Mutations at the interface between an antibody Fv and an ankyrin repeat protein

A glutamate wedged in sequence beside an arginine, and touched by both chains of the starting antibody, stood out in this helical, largely acidic site. The target was an ankyrin repeat domain-containing protein from Nocardiaceae, or possibly one domain of it. All structures and outcomes described here were computed, and none was measured experimentally.

Target sequence: MTEPTPSDLTALRARAAGGDQDAIDELVEQGTVDDLRSLAAAGNSDAVDMLVERAGEREDRDELQRLAAGGSQDAADILEELDG

Starting Fv: VH: QVQLQQSDAELVKPGASVKISCKASGYTFTKHWMHWAKQKPEQGLEWIGYIAIKDGDTKYNEKFKGKATLTADKSSSTAYMQLNSLTSEDSAVYFCKRPPPSHWGQGTTLTVSS VL: DIQMTQSPASLSVSVGETVTITCRASENIRYRLAWYQQKQGKSPQLLVYAASSLADGVPSRFSGSGSGTQYSLKINSLQSEDFGSYYCQHRYNSILTFGGGTRLEIK

Antibody residues are marked HC (heavy chain) or LC (light chain) and numbered sequentially along each chain; unmarked residues belong to the target. That glutamate, Glu57, initially lay against HC CDR-H3 and the LC framework. The HC also reached the C-terminal region around Glu81, while LC CDR-L1 covered Asp49, Met50, Glu53 and Asp74. Each mutant was made from, and compared with, the best design so far, termed the reference.

(1) With HC P100N and LC S53L, the complex was predicted to be more loosely bound. In CDR-H3, HC Pro100 had rested on Glu57, whereas the asparagine lay against Gly56 and Leu82, and HC Ser102 lost a hydrogen bond to Glu57. In CDR-L2, leucine still touched Arg54 but could not make the serine's hydrogen bond. Either polar loss may have contributed, and the starting design remained the reference.

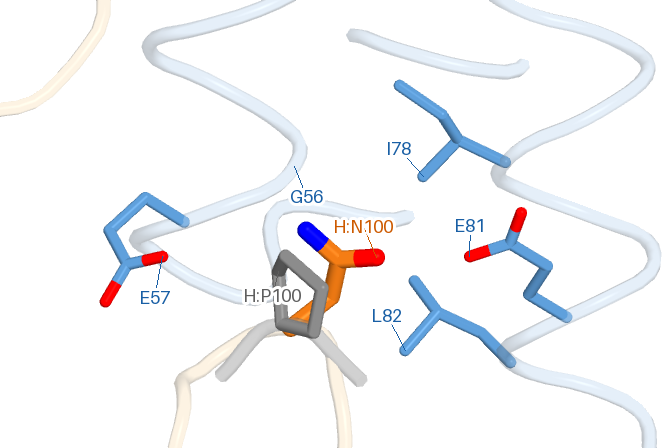
HC P100N near Gly56, Glu57 and Leu82, with the old side chain in gray, the new one in orange and target residues in blue. The close-ups each come from a single predicted structure, whose polar contacts are dashed; the discussion ignores those that don't recur across predictions.

(2) According to the prediction, the mutant carrying HC P99N and P101G bound far better than the reference. HC Pro99 had only grazed Glu81, but asparagine hydrogen-bonded to it. HC Gly101 exchanged the proline's packing on Glu59 for a backbone hydrogen bond to Glu57, although HC Ser102 lost its own. HC His35 also bonded to Glu81, and HC Arg98 formed a salt bridge with Glu59. Proline restricts the backbone and lacks an amide hydrogen, so these replacements plausibly let CDR-H3 present donors to the carboxylates. Both were carried forward.

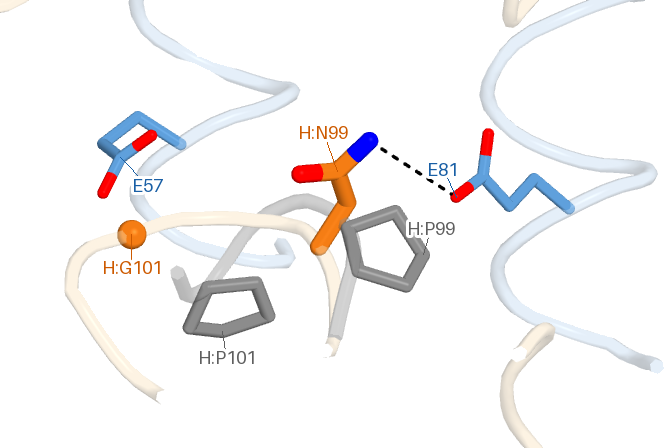
HC P101G and P99N near Glu57 and Glu81, with the old binder laid onto the new pose.

(3) Combining HC W33Y and P100Y with LC S53F and Y92H improved predicted binding. HC Tyr100 left the proline's contacts with Glu57 and Glu59, packed against Gly56, Ile78, Glu81 and Leu82, and hydrogen-bonded to Glu81, which HC His35 and Asn99 released. LC Phe53 covered Leu36 and Arg54, where serine had by then made little contact. Both rings thus met nonpolar surface, a likely benefit, though neither was isolated. HC Tyr33 kept Glu81 but not the tryptophan's reach to Glu80 and Gly84, and LC His92 had no stable partner. This mutant became the reference.

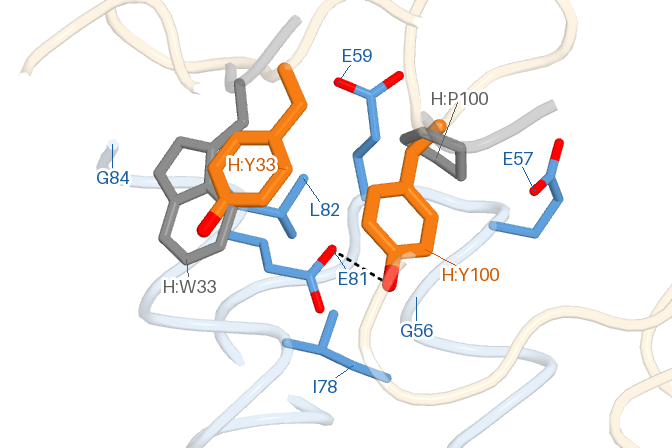
HC P100Y and W33Y near Gly56, Ile78, Glu81, Leu82 and Gly84.

(4) With HC Y33V and LC Y31T, Y49E and S52G, the modelled complex appeared far more loosely bound. LC Glu49 formed salt bridges with Arg54 and Arg58 in place of the tyrosine's hydrogen bond to Arg58, but also put a negative charge beside Glu57. LC Thr31 kept Met50 and reached Glu29 while losing Asp46 and Asp49. HC Val33 replaced ring packing on Glu81 with a backbone hydrogen bond, and LC Gly52 bonded to the Met1 backbone. The new polar contacts apparently did not compensate for the lost aromatic surface, and the mutations were discarded.

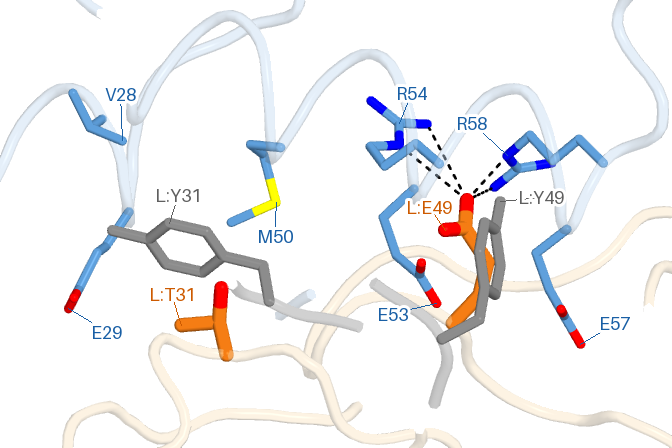
LC Y49E and Y31T near Glu29, Met50, Arg54, Glu57 and Arg58.

(5) The mutant with LC R30E and R91K was predicted to bind far worse than the reference. LC Arg30 had bridged Asp49 and Asp74, whereas glutamate brought a like charge close to Asp49. In CDR-L3, LC Arg91 had paired with Glu57, but lysine held no lasting contact despite retaining the charge. Repulsion and the loss of arginine's long, branched reach were both plausible causes. Neither mutation was kept.

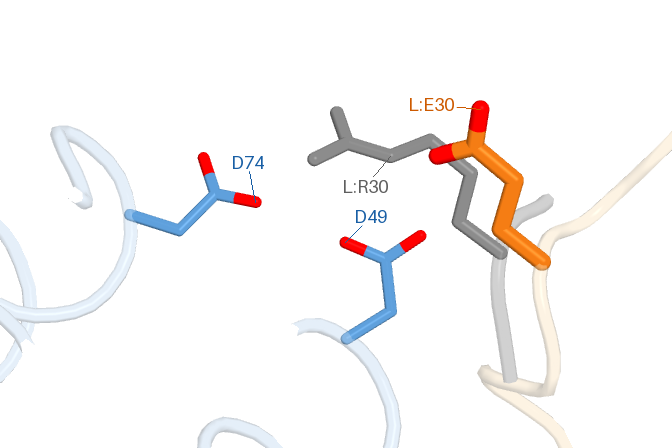
LC R30E near Asp49 and Asp74.

(6) HC K31R together with LC S94N left predicted binding about the same. HC Arg31 packed on Leu82, which lysine had merely brushed, while LC Asn94 lost the serine's hydrogen bond to Glu81. HC Tyr100 also gave up its bond to Glu81, but HC Asn99 and the HC Tyr33 backbone supplied others. The donors around this glutamate seemed partly interchangeable, and the reference stood.

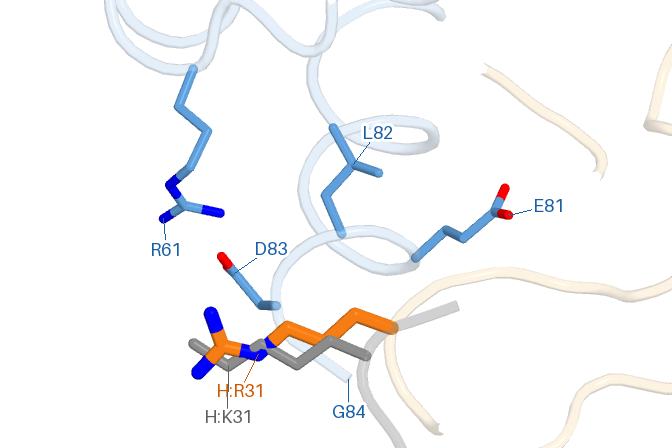
HC K31R near Arg61, Glu81, Leu82, Asp83 and Gly84.

(7) With HC Y33E and LC R91I, the complex was computed to be far more loosely bound. A carboxylate replaced the ring that had lain on Glu81, setting like charges together, and HC Tyr100 lost its hydrogen bond there. Isoleucine could not reproduce the salt bridge from LC Arg91 to Glu57 and found no steady partner. Both mutations probably worsened the electrostatic match, and both were dropped.

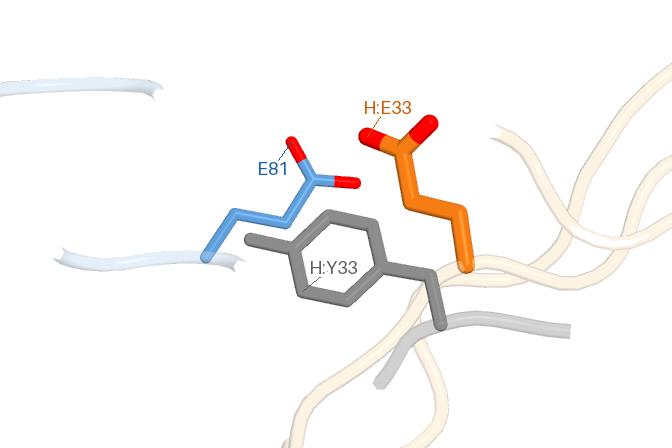
HC Y33E near Glu81.

(8) According to the prediction, the mutant with HC T30Y and LC Y31F, Y49G and A50Y bound far worse. No reliable pose emerged, so only the former contacts could be interpreted. Glycine removed the LC Tyr49 ring from Arg54, Glu57 and Arg58, while tyrosine may have crowded the space where LC Ala50 met Glu53 and Arg54. LC Tyr31 lost only its hydroxyl, and HC Thr30 had been peripheral. The reference was retained.

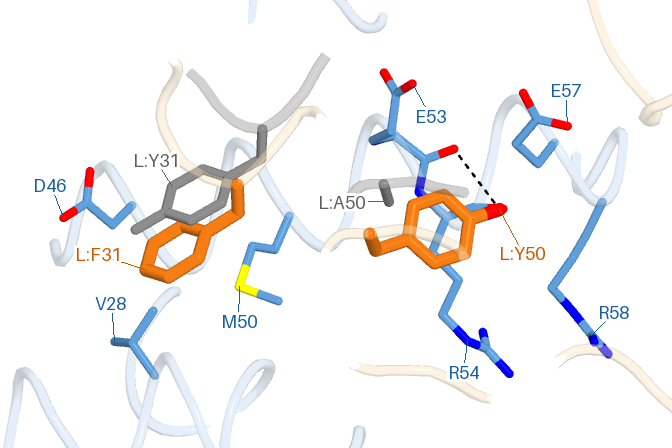
LC Y31F and A50Y near Asp46, Met50, Glu53 and Arg54.

(9) HC K31E and Y100W, combined with LC R32V and Y49R, greatly weakened predicted binding. The antibody could not be placed with confidence. Valine removed the charge with which LC Arg32 had bound Asp74, LC Arg49 introduced a cation where tyrosine had met Arg54 and Arg58, and HC Glu31 added an acid near the acidic C terminus. These charge changes were plausible liabilities, but could not be separated from the larger ring at HC 100. None was kept.

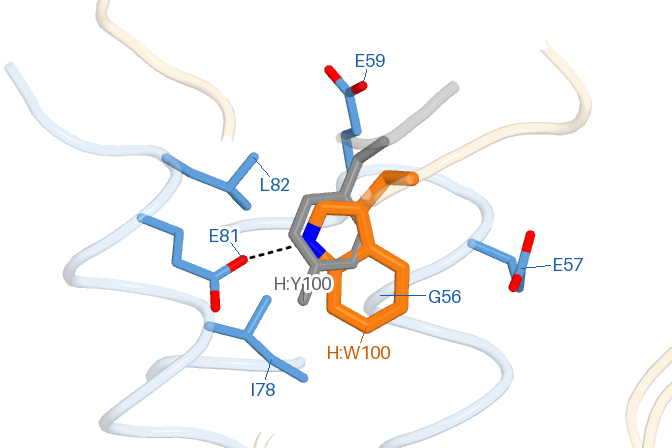
HC Y100W near Gly56, Ile78, Glu81 and Leu82.

(10) With HC K31V and R98S and LC Y31T and Y49I, binding was predicted to be far looser. The pose was too uncertain to assign new contacts. Serine could not supply the salt bridge from HC Arg98 to Glu59, and short, branched side chains replaced the LC rings that had covered Met50 and the Arg54 helix. These losses seemed more consequential than that of the marginal HC Lys31. The reference was unchanged.

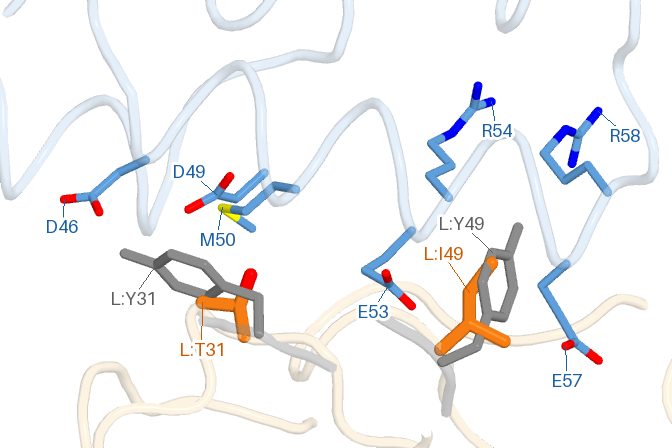
LC Y49I and Y31T near Met50, Arg54, Glu57 and Arg58, with the mutant laid onto the earlier design's pose.

(11) The mutant with HC Y33W and Y100W was predicted to bind about as well as the reference. HC Trp100 preserved the tyrosine's contacts with Gly56 and Ile78 and a hydrogen bond to Glu81, leaning toward Glu53 and Glu57 rather than Leu82. HC Trp33 still packed on Glu81 and added a backbone bond to it. Either aromatic residue appeared acceptable at these positions, and the tyrosines stayed.

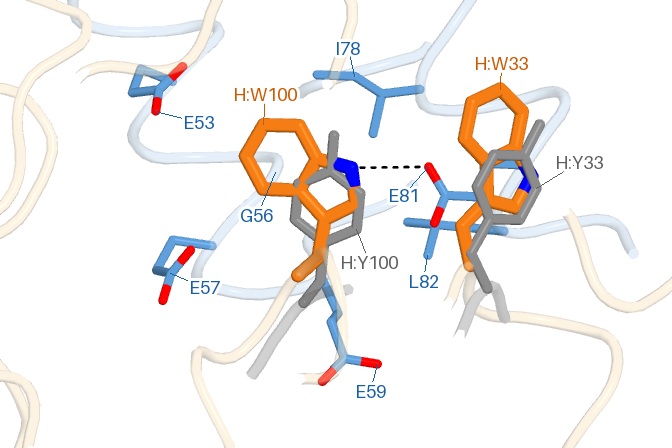
HC Y100W and Y33W near Glu53, Gly56, Glu57, Ile78 and Glu81.

(12) HC K54H and Y100R, with LC R32K and F53Y, gave far weaker predicted binding. HC Arg100 formed a salt bridge with Glu81 but no longer packed on Leu82, and LC Tyr53 kept Arg54 but left Leu36. LC Lys32 retained the bridge to Asp74 and added one to Glu53, while HC His54 touched Gly84 as lysine had. HC Ser102 and LC Leu46 lost contacts with Glu57. Extra ion pairs seemingly could not replace the lost packing, and the mutant was set aside.

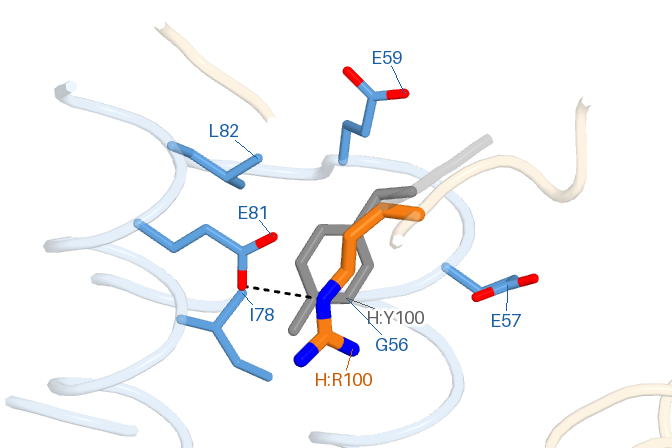
HC Y100R near Gly56, Ile78, Glu81 and Leu82.

(13) With HC Y100W and G101L, the modelled complex was far more loosely bound. HC Trp100 covered the same residues as tyrosine, but HC Leu101 only packed on Glu57 where glycine had hydrogen-bonded to it. The backbone bond from HC Ser102 to Glu57 and the bond from HC His32 to Glu59 also disappeared. Since tryptophan had been tolerated in mutant 11, leucine was the likelier cause, perhaps by preventing a loop conformation open to glycine. Neither was adopted.

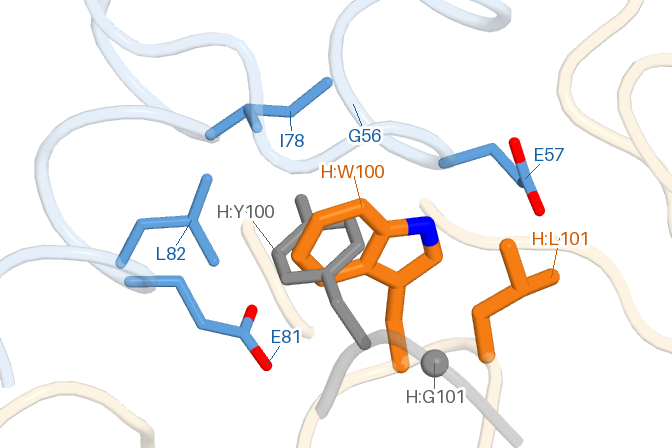
HC Y100W and G101L near Glu57, Ile78, Glu81 and Leu82, with the old binder laid onto the new pose.

(14) According to the prediction, the mutant with HC Y33W and LC S52R bound better than the reference. LC Ser52 had scarcely reached Met50, whereas arginine packed on Glu29, Gln30 and Met50 and hydrogen-bonded to the backbone of Val28, Glu29 and Gly31. Carbonyls exposed at such a helix end suit a guanidinium group. LC Phe53 gained Met50, LC Ser67 bonded to Glu29, and LC Arg91 switched from Glu57 to Glu53. HC Trp33 packed on Glu81 as tyrosine had, so arginine was the probable, though not isolated, source of the gain. Both were carried forward.

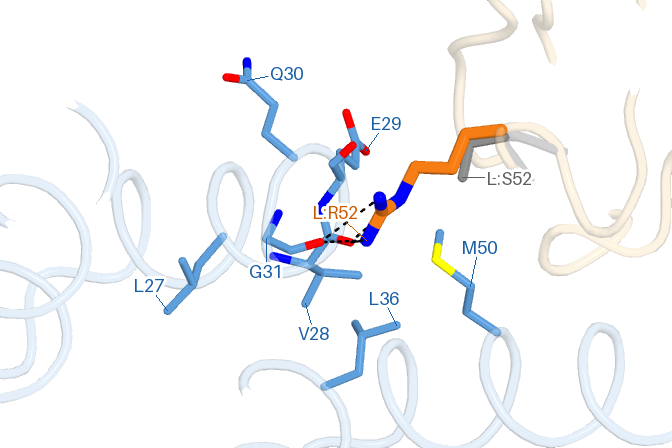
LC S52R near Val28, Glu29, Gln30, Gly31 and Met50.

(15) HC K31L together with LC Y49K made predicted binding far worse. No dependable pose was obtained. HC Lys31 had made only glancing contacts, whereas LC Tyr49 had packed on Arg54, Glu57 and Arg58 and hydrogen-bonded to Arg58. Every mutant replacing this tyrosine had fared poorly, whether with an acidic, basic, aliphatic or glycine residue. This suggested a need for the ring itself, although other mutations always accompanied its loss. The reference was kept.

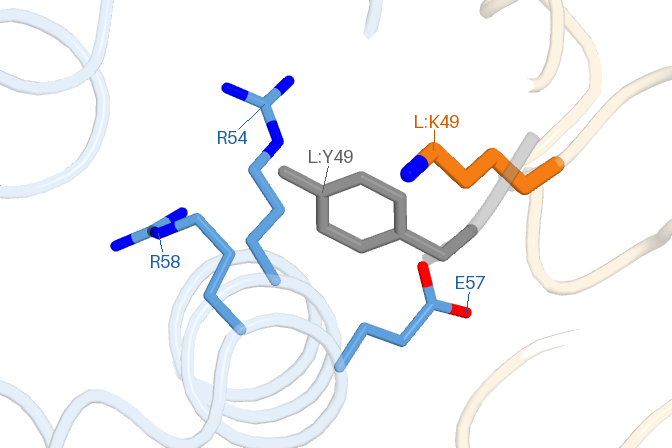
LC Y49K near Arg54, Glu57 and Arg58.

Mutant 14 was the best design overall, with a confidently modelled interface and far better predicted binding than the starting Fv. It carried HC P99N, P100Y and P101G and LC S52R, S53F and Y92H, with HC Trp33 restored.

Final Fv: VH: QVQLQQSDAELVKPGASVKISCKASGYTFTKHWMHWAKQKPEQGLEWIGYIAIKDGDTKYNEKFKGKATLTADKSSSTAYMQLNSLTSEDSAVYFCKRNYGSHWGQGTTLTVSS VL: DIQMTQSPASLSVSVGETVTITCRASENIRYRLAWYQQKQGKSPQLLVYAARFLADGVPSRFSGSGSGTQYSLKINSLQSEDFGSYYCQHRHNSILTFGGGTRLEIK

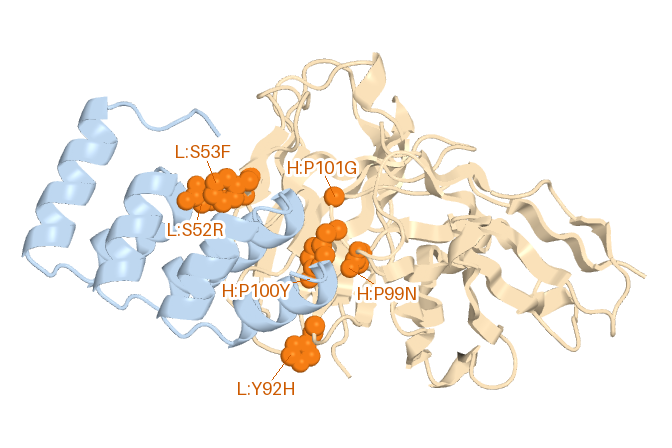
The whole final complex, with the target in pale blue, the binder in pale orange and side chains that differ from the start as orange spheres.

Taken together, the predictions favored aromatic packing surrounded by well-placed positive charges. The preferred rings were tyrosine or tryptophan at HC 33 and HC 100, against Glu81 and the Gly56 and Ile78 surface; tyrosine at LC 49, across Arg54, Glu57 and Arg58; tyrosine at LC 31, on Met50; and phenylalanine at LC 53, reaching Val33 and Leu36. Arginines at LC 30, 32 and 91 and HC 98 suited Asp49, Asp74, Glu53 and Glu59, and another at LC 52 suited the backbone around Glu29. Glycine at HC 101 allowed the loop backbone to engage Glu57. The predictions disfavored acids facing Asp49 or Glu81, bulk at HC 101, removal of the bridging arginines, and the exchange of an interface ring for a smaller or charged side chain, even when a salt bridge resulted.